# Antibody replacements against an alphaproteobacterial response regulator transcription factor

Target sequence, possibly a single domain of the protein: MFHQPLVAIIDDDHSLRDALAGLVRSLGYRTQLSPSADLYLPMMMQDRPDCIVTDIQMPGMDGITLKHWLDDHGHAIPLIMITSRTEENLLARARDAQPFCLLRKPFDADQLIACIDRALGVAGA

Starting antibody Fv, numbered sequentially along each chain: VH: EVQLVESGGGLVQPGGSLRLSCAASGFTFSNSLMHWVRQAPGKGLEWVASIYTSNGYTSYADSVKGRFTISADTSKNTAYLQMNSLRAEDTAVYYCARVKLRVTESELELSFAYWGQGTLVTVSS VL: DIQMTQSPSSLSASVGDRVTITCRASQSISNLLAWYQQKPGKAPKLLIYSASNLESGVPSRFSGSRSGTDFTLTISSLQPEDFATYYCQQNLDLPWTFGQGTKVEIK

A model of the two together, with the target as the first chain:
């Protein structure tokens, strides 16, 4: 039997996190959920995801810092950043971290779904 | 503008088969989550099946598992519902529906905002 | 599976009345609940998504609210075009499930 993709969803907004998880499960993927990067890292060590979706701005470790942490520790996991922020300095820092995708709210979820499929290597992505 | 047009309904005997079609336009079909929802005369709404067109992942209501097959042809922007071993209780108007998906600041818009006109299936001796 | 229990199954009301319809989820669904209006012979029409957000083009007399797993659709002043059947639906997880419906009839 082949591996069922695991998608991590990190967002401090409880309602949006649950909604995104339900959407991702309806695509046939497994999910890991965390309200923060700090709480997520132990979960990642137990069950490595195939893709991470994270909000940039979160209490504690932010999504940009998480991307750098993964790079520094040799984890080549595609990471998708989402943000409602418009500050050019923050956006430039996000782009410099070279996420797999960077999506600015509001966006059509088709964009996120396409990013996830490409990160997972799904045909037609 | 999103448009969904069902066809293929009709009168069929118990134990018979029928194939419904849903022609879609106004959105990217190749990475879409498509649904069938039915409504028996004088009754409420019942979700029947869904397909994620990108990876072919399908889900079914328990009431139709093993008898119905949802599929999609991305070259024709069309979803299908193959209905086999039909029973009187399958008599219903069958709607094709698409979820409106948009990620905002703190919410995922996730609802059946797009419905076809419906196609009637009557299973009767 | 997540069950949605909707009440009442029907009600009679006059134009101008305040109408309240309730829906209870069998488990937490966060705010992932939609309300639909359906008139005879027509496809359902989305009214409210995410428990409380009005869909574009829906009159402001419609509102939705949430308290835990209890959800409420309110029509503040019923109009003649509001006589219809209303459904709630959870969209947290498959299978998507609907309430049984509430028929709002003219008194």
């Amino acid at each position: 039997m082949f591996h069922q993709p695991l998608v991590a969803i990190i967002d401090d907004d409880h309602s949006l996190r649950d909604a995104l998880a339900g959407l991702v499960r309806s695509l046939g993927y497994r999910t890991q959920l965390s309200p923060s990067a700090d709480l997520y890292l132990p979960m990642m060590m137990q069950d490595r995801p195939d893709c991470i979706v994270t909000d940039i701005q979160m209490p504690g470790m932010d999504g940009i810092t998480l991307k750098h942490w993964l790079d520094d520790h040799g984890h080549a996991i595609p990471l998708i950043m989402i943000t409602s922020r418009t500050e050019e300095n923050l956006l430039a820092r996000a782009r410099d971290a070279q996420p797999f995708c960077l999506l600015r709210k509001p966006f059509d979820a088709d964009q996120l779904i396409a990013c996830i499929d490409r990160a997972l290597g799904v045909a037609g992505a | 503008e999103v448009q969904l047009v069902e066809s293929g309904g009709g009168l069929v005997q118990p134990g018979g088969s029928l194939r419904l079609s849903c022609a879609a336009s106004g959105f990217t079909f190749s990475n879409s989550l498509m649904h069938w929802v039915r409504q028996a005369p004088g009754k409420g709404l019942e979700w029947v099946a869904s397909i994620y067109t990108s990876n072919g992942y399908t889900s079914y209501a328990d009431s139709v598992k093993g008898r119905f097959t949802i599929s999609a042809d991305t070259s024709k922007n069309t979803a299908y519902l193959q209905m086999n071993s039909l029973r009187a209780e399958d008599t219903a108007v069958y709607y094709c529906a698409r979820v409106k998906l948009r990620v905002t600041e703190s919410e995922l818009e996730l609802s059946f905002a797009y419905w076809g006109q419906g196609t009637l299936v009557t299973v009767s001796s | 599976d997540i069950q949605m229990t909707q009440s009442p199954s029907s009600l009679s009301a006059s134009v101008g009345d305040r109408v309240t319809i309730t829906c209870r989820a069998s488990q937490s669904i966060s705010n992932l609940l939609a309300w639909y209006q359906q008139k005879p012979g027509k496809a359902p029409k989305l009214l409210i998504y995410s428990a409380s957000n009005l869909e574009s083009g829906v009159p402001s007399r419609f509102s939705g609210s949430r308290s835990g797993t209890d959800f409420t659709l309110t029509i503040s002043s019923l109009q003649p075009e509001d006589f219809a059947t209303y459904y709630c639906q959870q969209n947290l997880d498959l299978p998507w499930t609907f309430g049984q419906g509430t028929k709002v009839e003219i008194k």

All structures and outcomes here came from computation, and none was measured.

## Heavy-chain R102→F + light-chain S30→Y + L32→V

Heavy-chain R102, in CDR-H3, lay against target P106 and formed a salt bridge with D108. In CDR-L1, S30 hydrogen-bonded to target D18 and L32 rested on target A19. Predicted binding after these replacements was better than that of the starting antibody, and this mutant became the working design.

F102 gave up the salt bridge but covered the target's P106, F107 and D108. Y30 kept the bond to target D18 while adding contact with H14 and S15, and V32 only grazed target A19. The two rings probably buried more surface, though neither was tested alone.

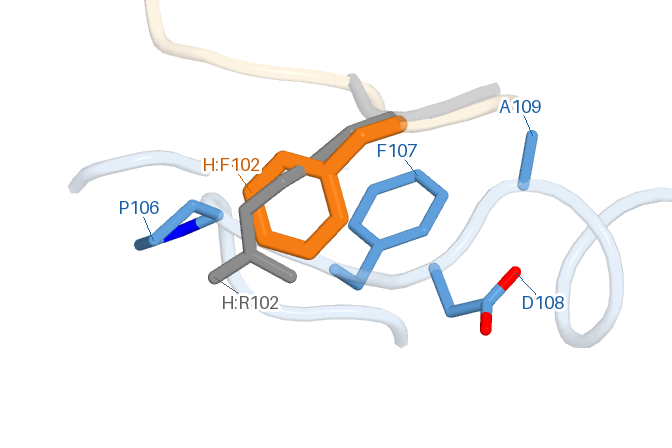
Heavy-chain R102→F beside target P106 through A109, with the old side chain gray, the new one orange and target residues blue. Throughout, dashed lines are the polar contacts of just the one model drawn; the text follows the consensus of the predictions, so the two can differ.

## Heavy-chain Y52→I + S106→D + light-chain Y30→W

Heavy-chain Y52, in CDR-H2, contacted target L27, I113 and D117 and hydrogen-bonded to D117. Heavy-chain S106 skimmed target D13, S15 and L16, and light-chain Y30 lay along target H14, S15 and D18. Versus the working design, this mutant was predicted to be a far weaker binder.

It could not be placed reliably. Isoleucine lacks tyrosine's reach and hydroxyl, and an aspartate near target D13 might be repelled, but both explanations are guesses.

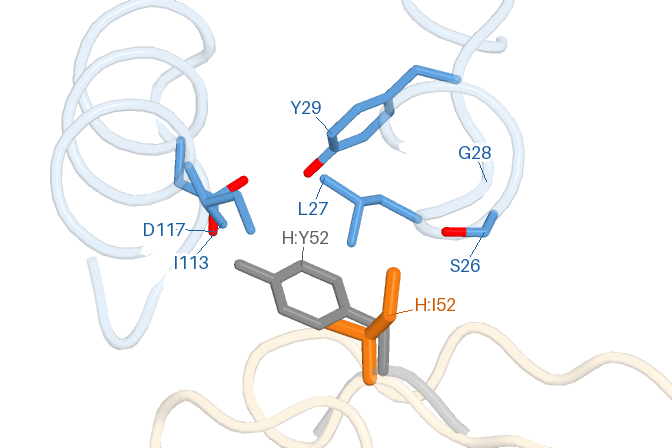
Heavy-chain Y52→I, laid onto the earlier design's pose, near target L27, I113 and D117.

## Heavy-chain L33→Y + F102→M + S106→N

L33, in CDR-H1, just reached target S26. F102 covered target P106 through D108, and S106 sat loosely by target D13. Under these replacements, the modelled interaction was disfavoured.

Y33 hydrogen-bonded to target S26, M102 kept the ring's partners, and N106 met target D13. Light-chain Y30 gained a bond to target H14, while heavy-chain Y52 stopped packing against target D117. The extra hydrogen bonds apparently did not compensate for that shift or for a flexible methionine replacing a rigid ring.

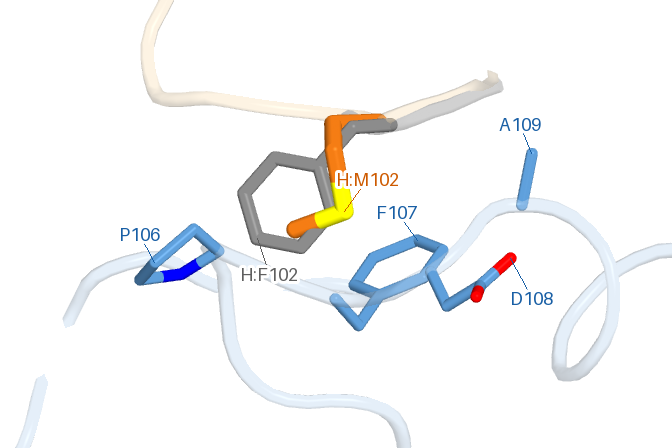
Heavy-chain F102→M beside target P106, F107, D108 and A109.

## Heavy-chain L33→T + Y57→I + T104→Q

Y57, in CDR-H2, spanned target S26, L27 and G28 at the end of a helix. L33 brushed target S26, and T104 brushed target L16, K105 and P106. Computed binding was much worse than that of the working design.

I57 retained only target G28, while T33 and Q104 made marginal contact. A short, branched side chain probably could not cover the helix end as the flat ring had.

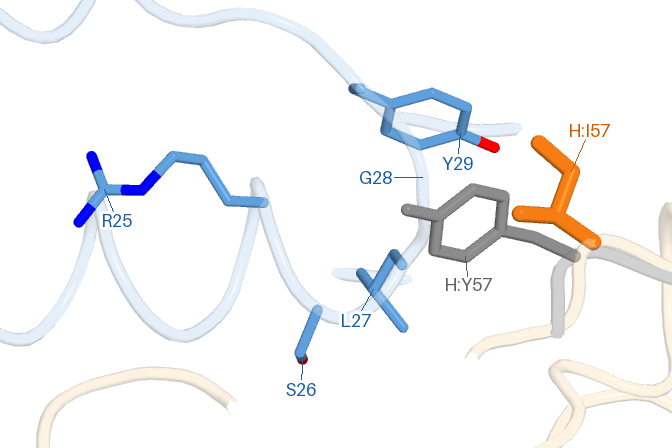
Heavy-chain Y57→I beside target R25 through Y29.

## Heavy-chain Y52→E + T104→Y + S106→N

Y52 joined the target's hydrophobic L27 and I113 to its acidic D117, whereas T104 and S106 sat at the fringe of the interface. Against the working design, this mutant was expected to bind far more weakly.

No dependable binding arrangement emerged. Glutamate would remove the ring and put negative charge beside target D117, a plausible cause that was not isolated.

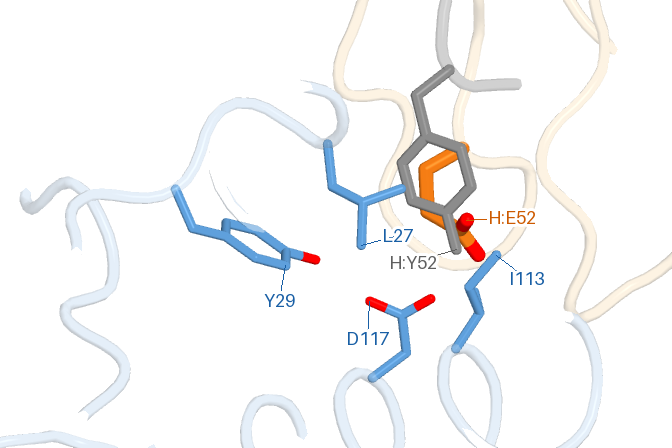
Heavy-chain Y52→E near target L27, Y29, I113 and D117.

## Heavy-chain Y57→R + S106→N + light-chain D93→F

Heavy-chain Y57 covered target S26 through G28, and heavy-chain S106 made little contact. Light-chain D93, in CDR-L3, formed a salt bridge with target R25. With these replacements, the predicted interaction was strongly disfavoured.

R57 hydrogen-bonded to target Y29 and the L27 backbone, N106 stayed peripheral, and F93 traded the salt bridge for contact with target G22. Heavy-chain Y52 and S54 lost their bonds to target D117, although heavy-chain N55 gained one. Losing the charge pair and disturbing CDR-H2 may both have hurt.

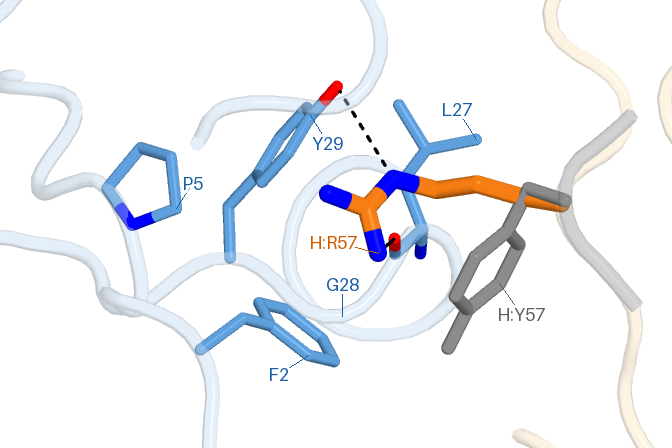
Heavy-chain Y57→R near target L27, G28 and Y29, with the old binder laid onto the new pose.

## Heavy-chain F102→S + S106→N + light-chain Y30→S

Heavy-chain F102 and light-chain Y30 lay on the target's P106 loop and H14 helix, respectively, and heavy-chain S106 hovered near target D13. Modelled binding was worse than that of the working design.

S102 hardly reached the target, S30 touched only target D18, and N106 met target D13. Heavy-chain V103 also slipped off target A109. This fitted the idea that the rings supplied useful surface, without separating their contributions.

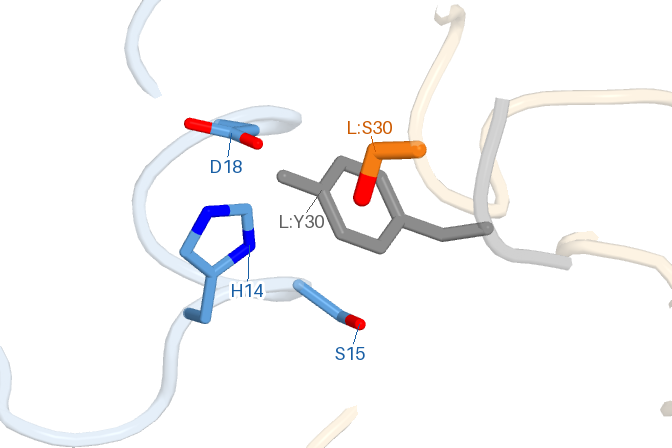
Light-chain Y30→S beside target H14, S15 and D18.

## Heavy-chain S54→F + F102→M + light-chain Y30→K

Heavy-chain S54 hydrogen-bonded to target D117 and the A123 backbone. Heavy-chain F102 covered target P106 through D108, and light-chain Y30 bonded to target D18. Relative to the working design, this mutant was predicted to be a much weaker binder.

F54 pressed against target D117 without hydrogen bonding, M102 kept the same partners, and K30 touched only target H14, forming no salt bridge with D18. Reduced coverage of that helix and a nonpolar ring against a carboxylate were plausible costs.

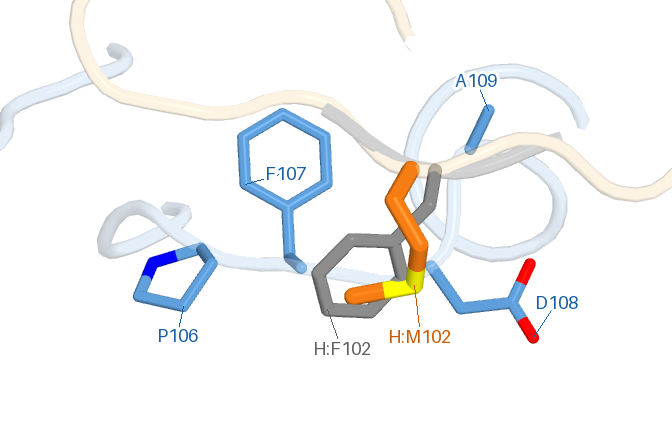
Heavy-chain F102→M with target P106 through A109.

## Heavy-chain S54→K + K100→R + light-chain N91→L

Heavy-chain S54 bonded to target D117 and the A123 backbone, while heavy-chain K100 and light-chain N91 had no consistent target contact. Under these replacements, the computed interaction was favoured, and all three entered the working design.

K54 gave up serine's bonds but reached the target's C-terminal V122 and G124, hydrogen-bonding to the G124 backbone. Its length probably suited that tail. R100 and L91 still made no consistent contact, though they may have helped by shaping their loops.

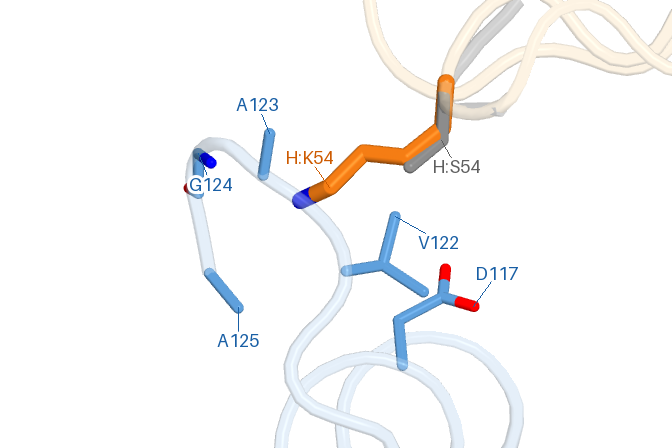
Heavy-chain S54→K near target D117 and V122 through A125.

## Heavy-chain Y57→N + E105→Q + L108→V

Y57 covered target S26 through G28. In CDR-H3, the E105 backbone bonded to target K105, and L108 rested on target A19, L20 and L23. Predicted binding was far worse than that of the working design.

N57 lost target S26, while Q105 kept the backbone bond and touched target S84. V108 exchanged target L23 for L16, and heavy-chain V103 lost target A109. The smaller residues at 57 and 108 probably fitted the helix less closely.

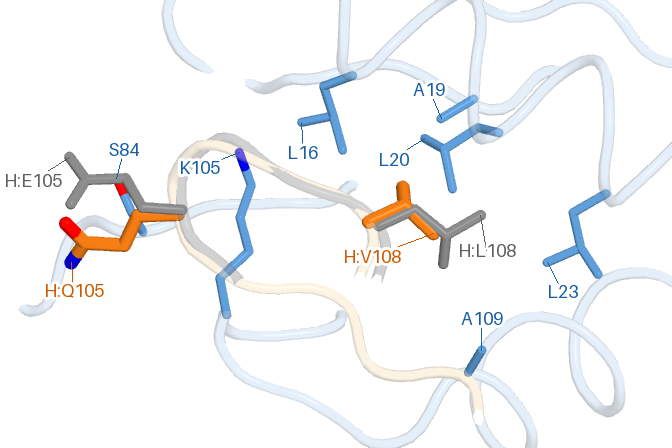
Heavy-chain L108→V + E105→Q among target L16, A19, L20, L23, S84 and K105.

## Heavy-chain L110→I + light-chain D93→E + W96→Y

Heavy-chain L110 had no persistent target contact. Light-chain D93 paired with target R25, and light-chain W96 grazed target S26. Versus the working design, this mutant was expected to be the stronger binder, and it was carried forward.

E93 kept the salt bridge, Y96 still grazed target S26, and I110 stayed clear of the target. Heavy-chain L108 lost target L20. These contacts did not explain the gain, though the longer glutamate may have met the arginine more comfortably.

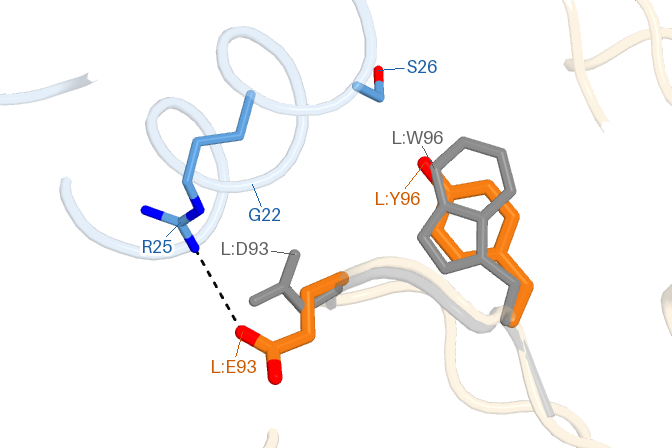
Light-chain D93→E + W96→Y near target G22, R25 and S26.

## Heavy-chain V103→L + L108→I + light-chain L92→M

Heavy-chain V103 sat against target F107 and A109, with a backbone-to-backbone hydrogen bond to F107. Heavy-chain L108 contacted target A19 and L23, and light-chain L92 contacted target A19. With these replacements, the modelled interaction was disfavoured.

L103 kept the backbone bond and reached target L16, L20 and K105, but left A109. I108 also moved toward target L16 and L20, leaving L23, and M92 added target D18. Touching more residues was not enough, perhaps because the fit at target L23 and A109 mattered more.

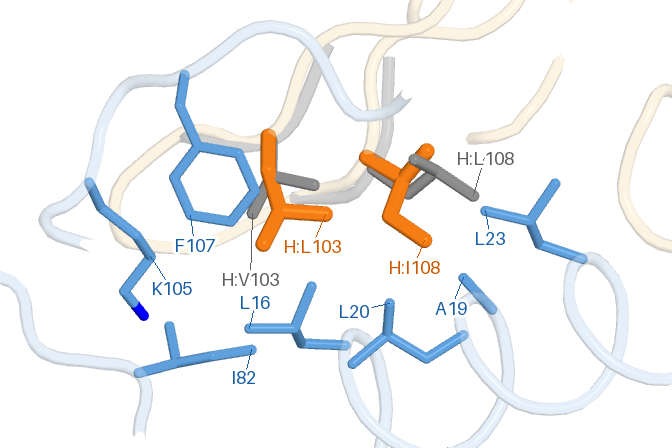
Heavy-chain V103→L + L108→I near target L16, A19, L20, L23, K105 and F107.

## Heavy-chain L33→Y + L108→D + light-chain Y30→L

Heavy-chain L33 now rested on target L27, heavy-chain L108 on target A19 and L23, and light-chain Y30 on target H14, S15 and D18. Computed binding was much worse than that of the working design.

The complex could not be modelled with confidence. Burying an aspartate against the target's hydrophobic helix face would be costly, and leucine could not reproduce Y30's hydrogen bond.

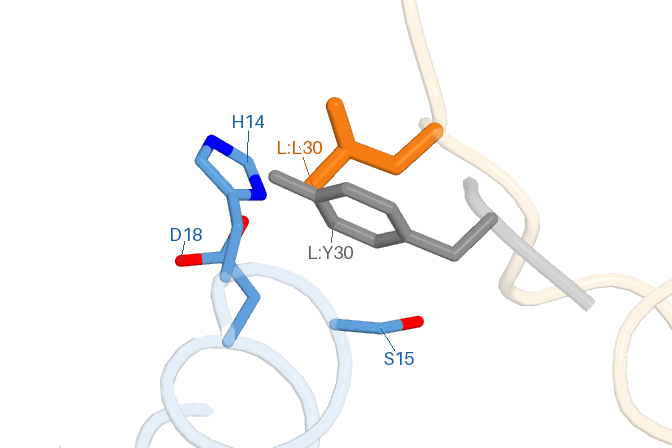
Light-chain Y30→L near target H14, S15 and D18.

## Heavy-chain Y52→T + F102→V + E107→M

Y52 contacted target L27, I113 and D117, F102 covered target P106 through D108, and E107 skimmed target L16. Compared with the working design, this mutant was predicted to be a far weaker binder.

T52 retained only target L27, and V102 and M107 made glancing contact. Heavy-chain L33 lost target L27, and heavy-chain K54 came off the target's tail. Shrinking two rings probably left gaps and loosened their neighbours.

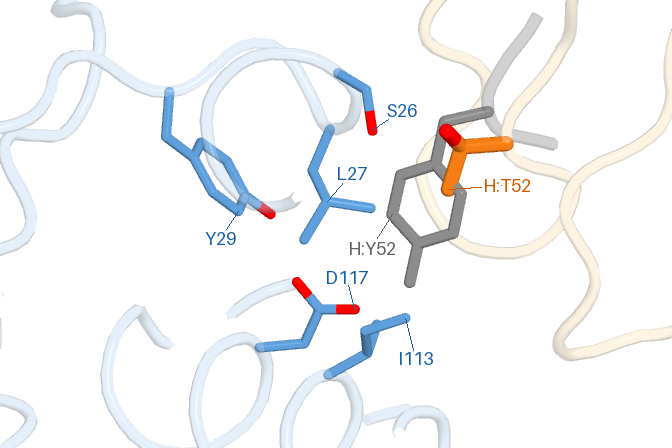
Heavy-chain Y52→T near target L27, I113 and D117.

## Heavy-chain Y52→F + Y57→W + L108→Q

Y52 donated a hydrogen bond to target D117, Y57 spanned target S26 through G28, and L108 lay on target A19 and L23. Under these replacements, the predicted interaction was heavily disfavoured.

F52 kept target L27 and I113 but lost D117, and W57 lost target S26. Q108 bonded to the target's A19 backbone but left L23. Heavy-chain K54 and V103 lost the target's tail and A109, respectively. Keeping aromatic rings did not suffice, although the polar Q108 could have caused much of the decline.

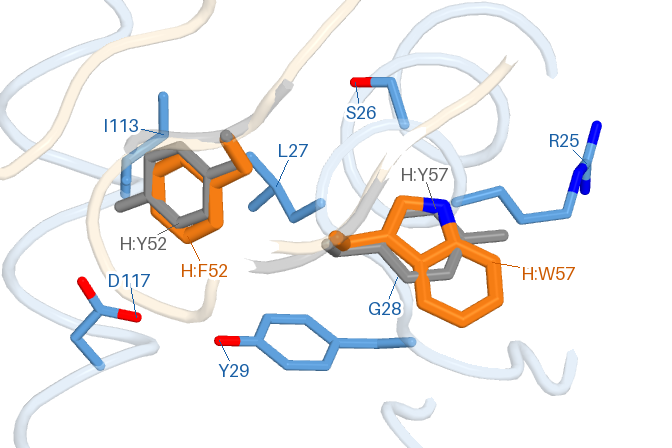
Heavy-chain Y52→F + Y57→W near target S26, L27, G28, I113 and D117.

## Heavy-chain Y57→L + T104→L + E105→N

Y57 covered the target's helix end, and T104 brushed target L16, K105 and P106. E105 now hydrogen-bonded to target S84 as well as, through its backbone, to target K105. Modelled binding was worse than that of the working design.

L57 touched only target G28, L104 stayed peripheral, and N105 lost the bond to target S84. New bonds from heavy-chain S106 to target D13 and S15 apparently did not offset those losses.

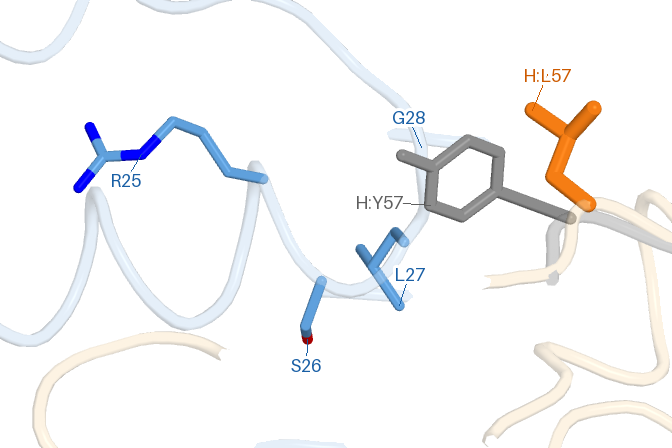
Heavy-chain Y57→L beside target R25 through G28.

## Heavy-chain Y57→R + E105→D + light-chain Y30→S

Heavy-chain Y57 lay across target S26 through G28, heavy-chain E105 bonded to target S84 and K105, and light-chain Y30 covered target H14, S15 and D18. Against the working design, this mutant was expected to be the weaker binder.

R57 bonded to the target's G28 backbone but, like every replacement there, lost target S26. D105 kept only its backbone bond, and S30 only bonded to target S15. Heavy-chain N55 also lost its bond to target Y29. Isolated hydrogen bonds seemed a poor substitute for tyrosine's broad contact.

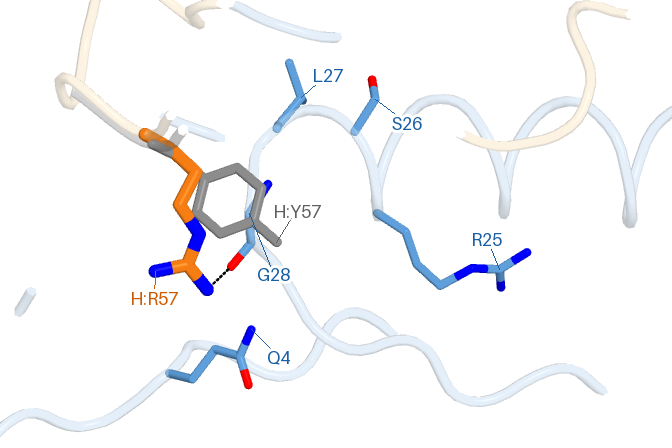
Heavy-chain Y57→R near target R25, S26, L27 and G28.

## The best design and what the target favoured

The best design carried heavy-chain S54→K + K100→R + R102→F + L110→I and light-chain S30→Y + L32→V + N91→L + D93→E + W96→Y. It was predicted to bind far better than the starting antibody, with a confidently modelled interface.

Final sequence: VH: EVQLVESGGGLVQPGGSLRLSCAASGFTFSNSLMHWVRQAPGKGLEWVASIYTKNGYTSYADSVKGRFTISADTSKNTAYLQMNSLRAEDTAVYYCARVRLFVTESELEISFAYWGQGTLVTVSS VL: DIQMTQSPSSLSASVGDRVTITCRASQSIYNVLAWYQQKPGKAPKLLIYSASNLESGVPSRFSGSRSGTDFTLTISSLQPEDFATYYCQQLLELPYTFGQGTKVEIK

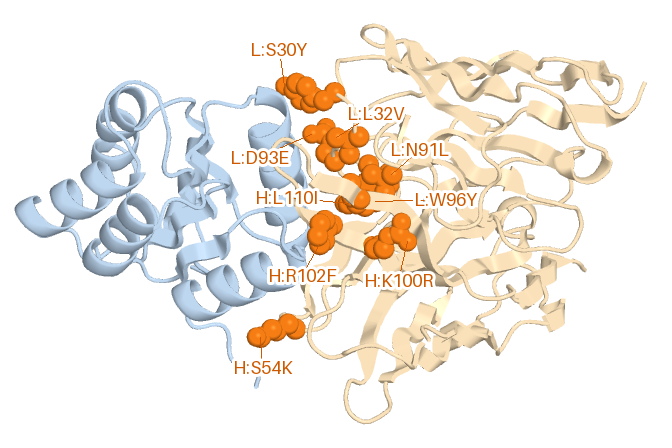
The final complex, with the target pale blue, the binder pale orange and side chains that differ from the start as orange spheres.

Replacements always came in groups, so preferences at single positions remained inferences. The predictions favoured tyrosine at heavy-chain 52 for target L27, I113 and D117, at heavy-chain 57 for target S26 through G28, and at light-chain 30 for target H14, S15 and D18. In CDR-H3, they favoured F102 over the target's P106 loop, a compact V103 against target F107 and A109, and a hydrophobic L108 reaching target L23.

Around that core, they favoured long polar side chains: heavy-chain K54 toward the target's tail, heavy-chain E105 toward target S84, and light-chain E93 opposite target R25. Heavy-chain N55 bonded to target L27 and Y29, heavy-chain R98 paired with target D110, heavy-chain L101 lay on target L23 and A109, and light-chain L94 lay on target S26, but none was varied.

The predictions argued against trading away the four rings, even for new hydrogen bonds, enlarging heavy-chain V103, putting a polar or branched substitute for leucine at heavy-chain 108, or placing acidic residues beside the target's aspartates.